# Mutating a minibinder against immunity protein 10

Our target was immunity protein 10 of a polymorphic toxin system from Janthinobacterium.

Target sequence: MSAGFTATELSVMNEDDALITTLAAPAGKGAPVYLMLQRADEYDEQDVAMGMDEPYIEYCGQEFAWYGHMHAVILHPNRLSVQMDAEAAMQMDDDGQIDVRFNLTPERYAQLQQALRTTFEGCDYYREER

Starting binder sequence: MKPLRIYFLDKDGDIVYEVKLKRPLAKENIEKALDYGLEKVKEYGEIDVNIVEDEDEDEEFKEYKEIVKEVLKER

Backbone model:
């Protein structure tokens, strides 16, 4: 695994007409460690013009953030796997693979699963594995 | 997270256009948003540009205001 962390927190909220899903490691004195995904309820003309008409991903800061550029997003029972495309991988200076491990209750896993299905609705790169 | 709102105002101080700048809040995205908005209001005469703090003072917000001023000087 080239990039990744173990998440102990899951947040799913609606804010500013978007669904925001965050998996985070515990707060500490260092830089925040998280994966944030956002799906806007709708895309307007400004979104399209500025290339913001795709799901948003942010990994541990706005320096590693993209609209789209996700080649694969796979939900497993105990981890979320994201493969970024070649352009994003170059910017990350690694293989573009992000692996977020977790141990969620069935209720929290169902929350995450539903949030991801909504976030990646219409996206053929999202799938779930047993 | 809340988008930054960039307002384009006419000579009388009325808002004639608004661009919502979403994450990531980097200089190049601010430039892109400003260029987009300026194109939309090009038929107006003198235009002033302002970004508005919603609620709290923020060091990042002050930085974004300076970037907006810098970019506008070059336009």
């Amino acid at each position: 695994m080239s990039a990744g962390f173990t998440a102990t927190e899951l947040s799913v909220m609606n804010e500013d007409d978007a669904l925001i899903t965050t998996l985070a490691a515990p707060a500490g004195k260092g830089a925040p460690v998280y994966l944030m995904l956002q799906r806007a309820d709708e895309y307007d003309e400004q979104d399209v013009a500025m290339g913001m008409d795709e799901p948003y991903i942010e990994y541990c800061g706005q320096e590693f953030a993209w609209y789209g550029h996700m080649h694969a997003v796979i939900l497993h029972p105990n981890r979320l796997s994201v493969q970024m495309d070649a352009e994003a991988a170059m910017q990350m200076d690694d293989d573009g693979q992000i692996d977020v491990r977790f141990n969620l209750t069935p209720e929290r896993y169902a929350q995450l699963q539903q949030a991801l299905r909504t976030t990646f609705e219409g996206c053929d790169y999202y799938r779930e594995e047993r | 997270m809340k988008p930054l709102r960039i307002y384009f105002l006419d000579k009388d101080g009325d808002i004639v256009y608004e661009v919502k700048l979403k994450r990531p809040l980097a200089k190049e995205n601010i430039e892109k948003a400003l260029d987009y908005g300026l194109e939309k209001v090009k038929e107006y005469g003198e235009i002033d540009v302002n970004i508005v703090e919603d609620e709290d003072e923020d060091e990042e917000f002050k930085e974004y205001k300076e970037i907006v001023k810098e970019v506008l000087k070059e336009r």

Every structure and binding effect here was predicted by a model, and none was measured in an experiment.

## Step 1: V19G

We began with V19G, in the binder's second strand, where the valine rested against target M50. The predicted effect on affinity was detrimental, so the starting design remained our baseline. The variant could not be placed on the target with confidence. Glycine probably cost it both a hydrophobic contact and some of the strand's stiffness.

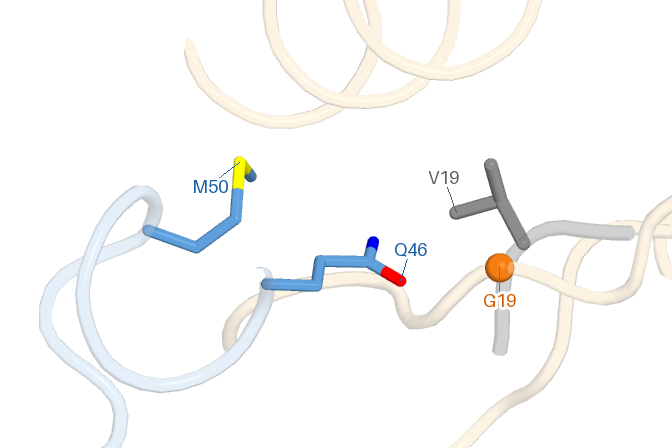
V19G near target Q46 and M50, with the old side chain in gray, the new in orange and target residues in blue. Each close-up shows one of several predicted models, with close polar atoms joined by dashes; the text goes by what most predictions agree on, which may be fewer bonds.

## Step 2: R23L and E31K

Next came R23L and E31K. Loop residue R23 made a backbone hydrogen bond to target Y67, while E31, in the first helix, had no steady partner. Applied to the baseline, the pair disfavored predicted binding and was dropped. No reliable pose emerged, and we could not tell which mutation was responsible.

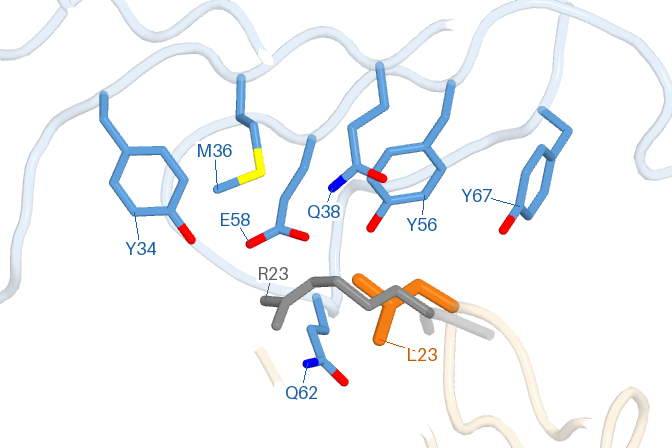
R23L with target residues including Y56, E58, Q62 and Y67.

## Step 3: E57D

E57D shortened an acidic loop residue that had no lasting contact with the target. With this mutation, affinity was expected to increase, and it entered the baseline.

D57 had no steady partner either. Elsewhere, though, binder K20 gained a salt bridge with target D44, and binder R23 and A33 settled against target M36 and M50, respectively. The effect was presumably indirect, by a route the contacts did not reveal.

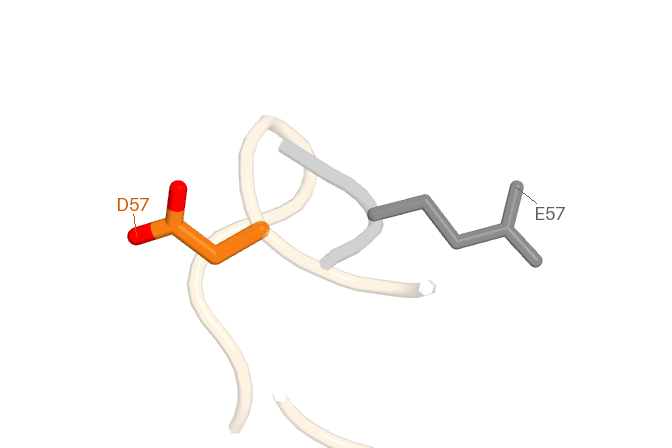
E57D, with the old binder laid onto the new pose and no target residue close enough to draw.

## Step 4: K20R, K22A and K32R

Here three lysines changed, through K20R, K22A and K32R. K20, in the second strand, formed salt bridges with target D44 and D47 and contacted Q46. Loop residue K22 paired with target D47 and lay against M52, while K32, in the first helix, grazed target M50.

Modelled binding afterward was weaker, and the baseline stood. In a shifted pose, R32 reached the backbone of target M50 and G51, but neither R20 nor A22 paired with D47, and binder R23 lost its bridge to target E58. The lost charge pairs may have outweighed the gains.

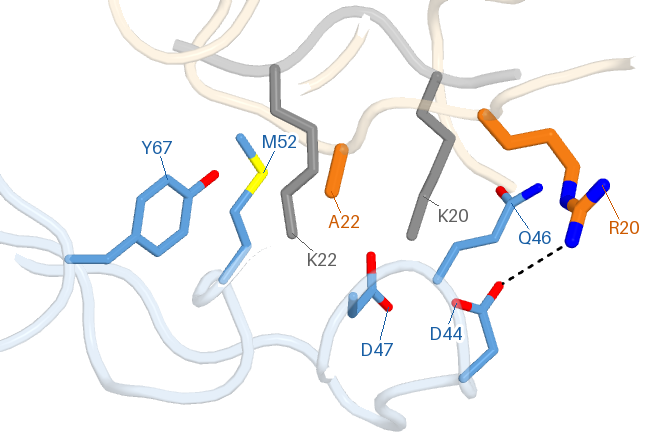
K20R and K22A with target D44, Q46, D47, M52 and Y67.

## Step 5: K22I, R23V and Y36L

K22I, R23V and Y36L brought in aliphatic side chains. K22 had target D47 and M52 as partners. R23 by now bridged to target E58, lay against M36, Y56 and Q62, and kept its bond to Y67. Binder Y36, in the first helix, covered target Q46 and A49.

The prediction left the binder holding the target far less tightly, so none was kept. There was no dependable pose to inspect, but removing two positive charges facing acidic residues was a plausible cause.

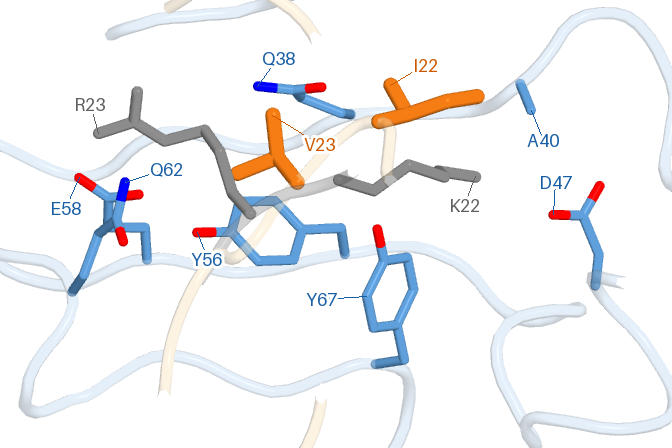
R23V and K22I with target residues including D47, Y56, E58 and Y67.

## Step 6: E60K

E60K reversed a charge in the second helix, at a position with no steady target contact. Its computed effect on affinity was harmful, and we kept the baseline.

K60 found no partner, and the pose moved. Binder V19 gained packing with target M50, and binder L21 and N29 with M52, but the losses included the bridge from binder K20 to target D44. That trade was apparently unfavorable.

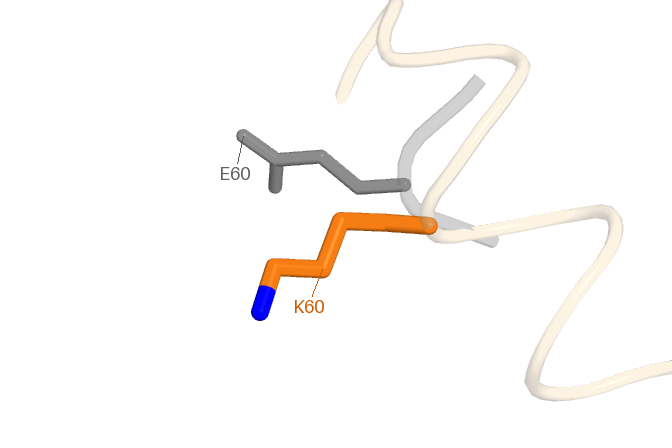
E60K, with the old binder laid onto the new pose and no target residue in drawing range.

## Step 7: K20N and R23E

K20N and R23E altered the residues that paired with target D44 and D47, and with target E58, respectively. Made on the baseline, they strongly disfavored predicted binding and were discarded. The model settled on no convincing pose. One positive charge had gone and another had turned negative, which probably suited this acidic surface poorly.

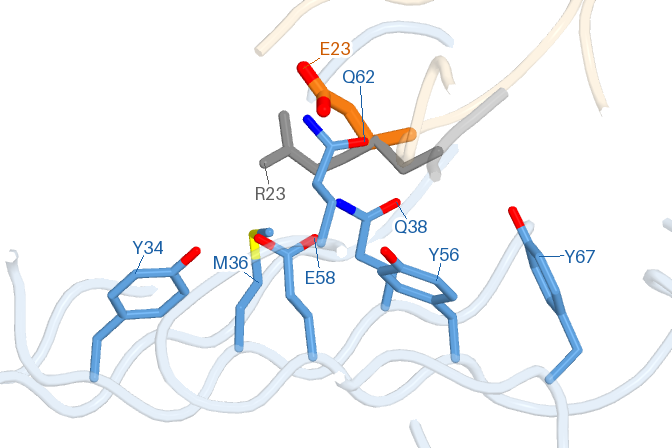
R23E laid onto the earlier design's pose, with target residues including Y56, E58 and Y67.

## Step 8: K22R

K22R exchanged one basic residue for another, where the lysine met target D47 and M52. Affinity was expected to stay about where it was, and the baseline kept its lysine. R22 made the same salt bridge and the same packing contact, suggesting that either long, positive side chain could serve.

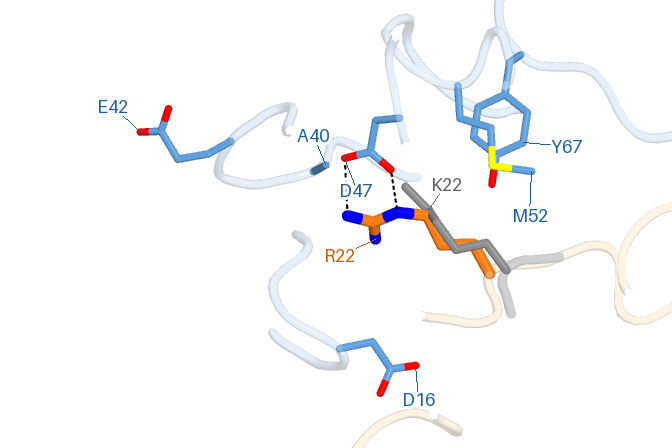
K22R with target residues including E42, D47, M52 and Y67.

## Step 9: K32W

K32W put a large aromatic group where the lysine had only brushed target M50. Predicted binding after the mutation was weaker, so it was set aside.

W32 did press against M50. However, the pose shifted, separating binder K20 from target D44 and binder K22 from target M52. Making room for the ring may have cost more than the new contact returned.

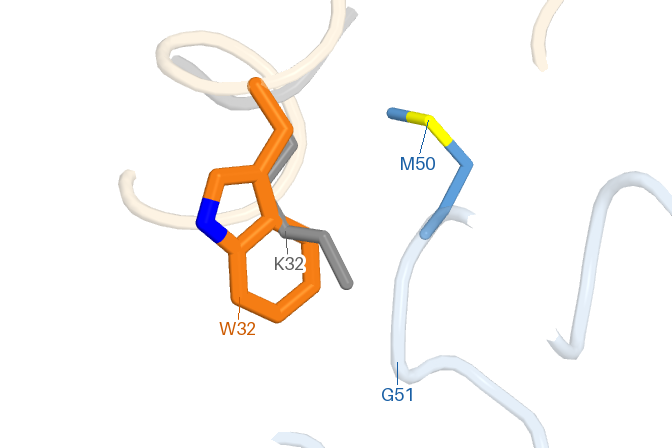
K32W near target M50 and G51, with the old binder laid onto the new pose.

## Step 10: P24A, L25F and Y36F

Then came P24A, L25F and Y36F. In the binder's loop, P24 leaned on target Q62 and L25 made a backbone hydrogen bond to it, while Y36 lay on target Q46 and A49. Together, the mutations were predicted to loosen the binder's hold, and the baseline stayed.

In the altered pose, A24 met target Y56 and Y67, and F36 added target M50, but F25 scarcely reached Q62. Losing that hydrogen bond and the bridge to target D44 may have mattered, though no single mutation could be blamed.

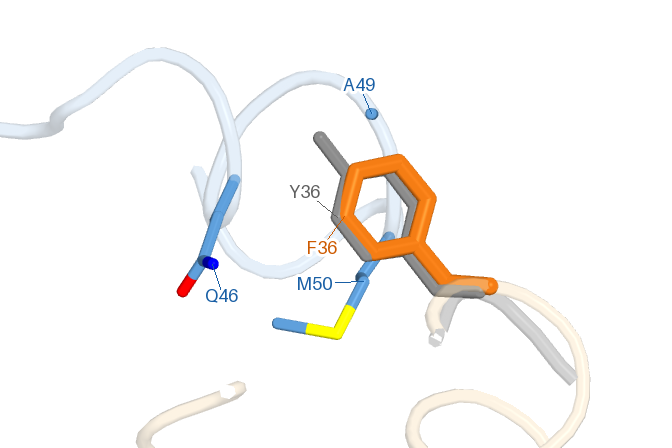
Y36F near target Q46, A49 and M50, with the old binder laid onto the new pose.

## Step 11: R23F

R23F changed only the arginine that bridged to target E58 and contacted M36, Y56, Q62 and Y67. The predicted effect on affinity was severely detrimental, and arginine stayed. No trustworthy pose remained. Phenylalanine offered packing surface, but it probably could not replace arginine's charge, reach and polar tip.

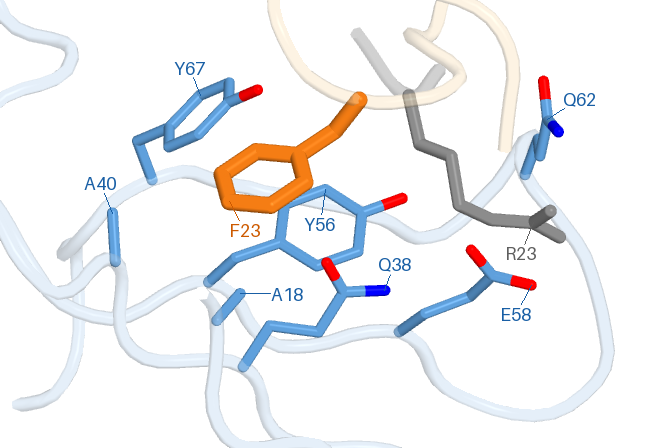
R23F with target residues including Q38, Y56, E58 and Y67.

## Step 12: A26P and E60K

E60K returned, this time with A26P in the loop before the first helix. Neither old residue had a steady target contact. Applied to the baseline, the pair favored predicted binding, and both were carried forward.

The pose shifted, with P26 against target Y56 and Y67 and K60 hydrogen-bonded to target Q62. Binder V19 and L21 gained contact with target M50, although K20 lost target D44. Proline restrains a loop and sits well against aromatic rings, which might explain the contrast with E60K alone. Still, A26P was never tried by itself.

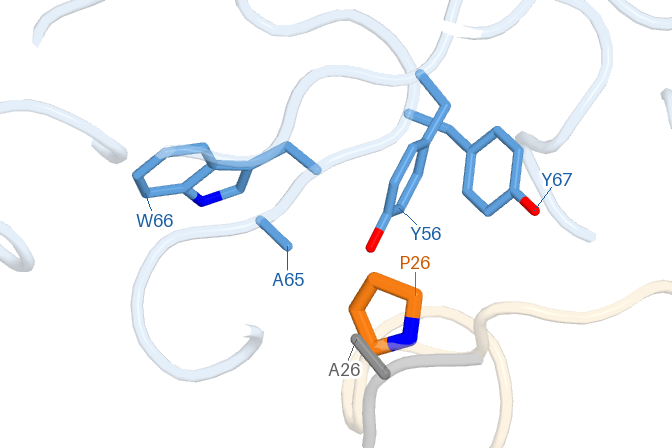
A26P near target Y56, A65, W66 and Y67, with the old binder laid onto the new pose.

## Step 13: R23F

R23F was tried again on this new baseline, where R23 only skimmed target Y67. With the mutation in place, affinity was expected to decrease, so it was not kept.

F23 touched Y67 just as lightly, but binder M1, L21 and K22 lost contacts with target D16, M50 and E42, respectively. The arginine may have helped position its neighbors, since its own contacts did not explain the result.

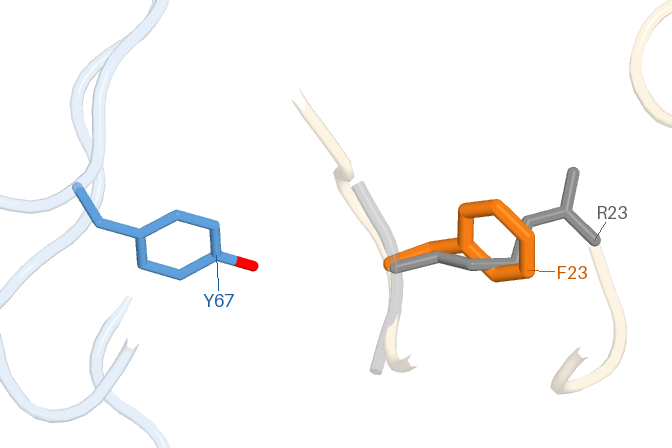
R23F beside target Y67.

## Step 14: P3L and V16L

P3L, in a loop, and V16L, in the second strand, changed residues without steady target partners. Computed binding afterward was about the same, and the baseline was unchanged. Neither leucine engaged the target, which probably explained the indifference, although binder M1 lost its hydrogen bond to target D16.

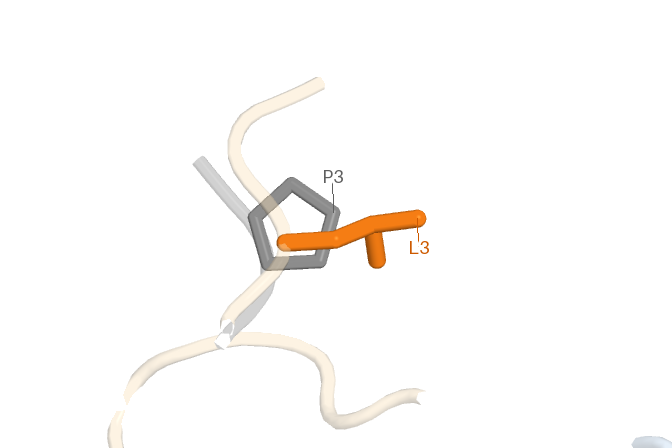
P3L, with no target residue near enough to draw.

## Step 15: K22R, E53S and K69R

K22R now came with E53S, in the third strand, and K69R, in the second helix. Only K22 had steady target contacts, with D47 and the backbone of E42. The mutations were predicted to leave the binder holding on more tightly, and all three joined the baseline.

R22 kept the D47 bridge, while S53 and R69 had no steady partners. Binder M1 now bonded backbone to backbone with target D16 and also reached D17, and binder K2 bridged to target D44. Those contacts, or a more positive net charge, might explain the gain. K22R alone had been neutral on an earlier baseline, so we could not assign the credit.

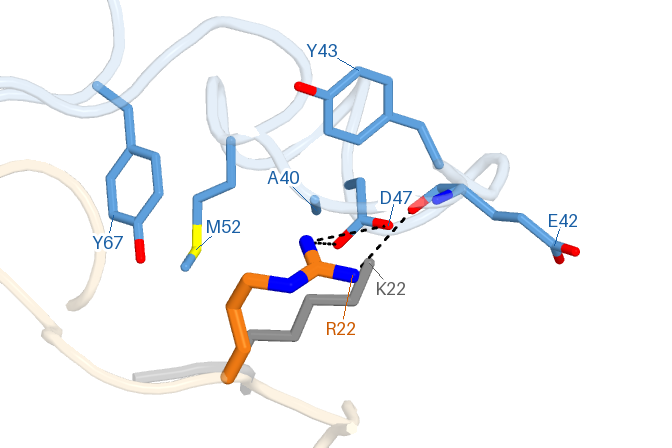
K22R with target residues including E42, D47, M52 and Y67.

## Step 16: R22K, R23K and K32R

R22K, R23K and K32R all preserved charge. R22 paired with target D47, R23 lightly touched target Q38 and Y67, and K32 rested on target M50. The modelled effect on affinity was unfavorable, and the baseline held.

K23 and R32 kept similar contacts, but K22 left D47 for target M52 and Y67. Binder M1 also lost its backbone pairing with target D16. Side-chain geometry seemed to matter as well as charge.

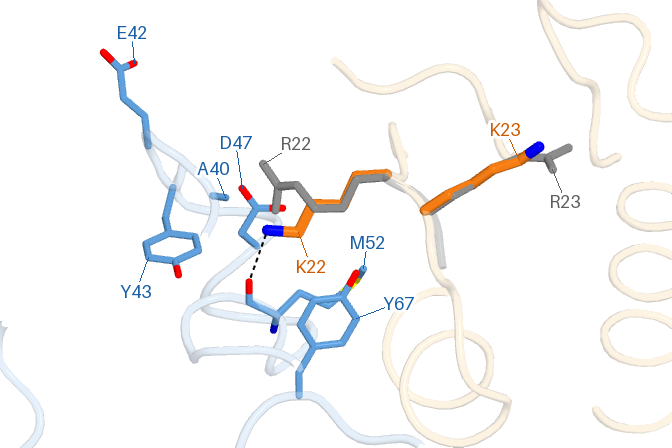
R22K and R23K with target residues including D47, M52 and Y67.

## Step 17: V19M and E28T

V19M lengthened the side chain lying on target M50, and E28T shortened a first-helix residue that hydrogen-bonded to and lay against target H69. On the baseline, the pair heavily disfavored predicted binding and was rejected.

M19 met target Q46 instead of M50, T28 had no steady contact, and binder K2 lost its bridge to target D44. Two useful anchors had probably gone at once, and their shares could not be separated.

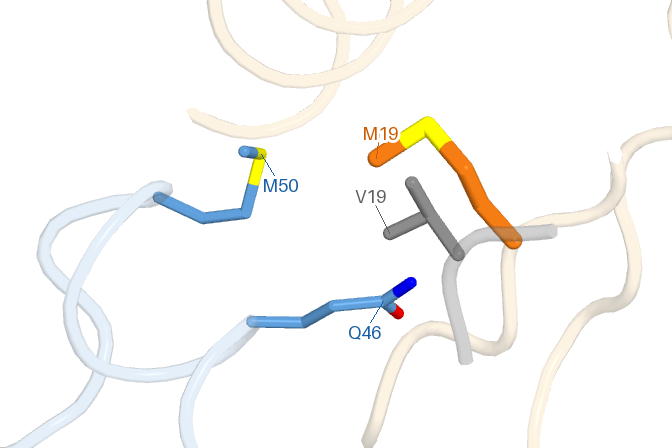
V19M near target Q46 and M50.

## What the predictions favored

The best design came from step 15. It carried K22R, A26P, E53S, E57D, E60K and K69R, and its predicted binding was far better than that of the starting design.

Final binder sequence: MKPLRIYFLDKDGDIVYEVKLRRPLPKENIEKALDYGLEKVKEYGEIDVNIVSDEDDDEKFKEYKEIVREVLKER

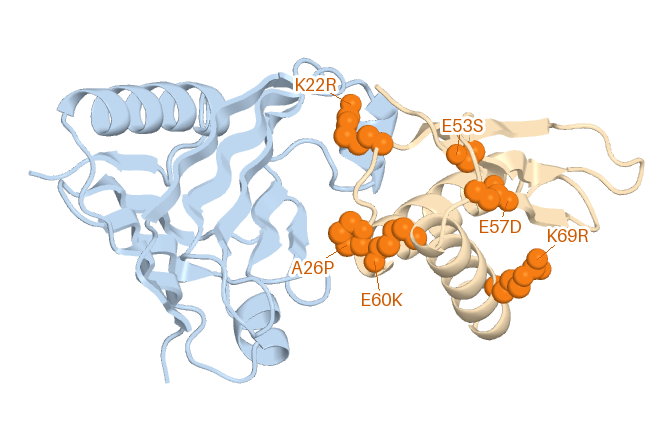
The whole final complex, with the target in pale blue, the binder in pale orange and side chains that differ from the start as orange spheres.

So what did this target want? The predictions favored positive side chains facing its acids, with binder K2 at target D44 and D47 and binder R22 at D47. They also favored nonpolar packing around target M50, supplied by the binder's compact V19 and A33, by L21 and by the stem of K32. Nearby, binder L25 and N29 met target M52, the ring of Y36 covered target Q46 and A49, and the backbone of E18 and K20 bonded to Q46.

Binder prolines P24 and P26 suited target Y56 and Y67. Hydrogen bonds completed the interface, from binder E28 to target H69, binder K60 to target Q62, and the backbone of binder M1 to target D16 and D17.

As for what to avoid, every variant that replaced binder R23 had weaker predicted binding, even when that residue made little contact. The predictions also argued against glycine at position 19 and tryptophan at 32, and against combinations that removed the positive charge at 20 or 22 or changed V19 and E28 together.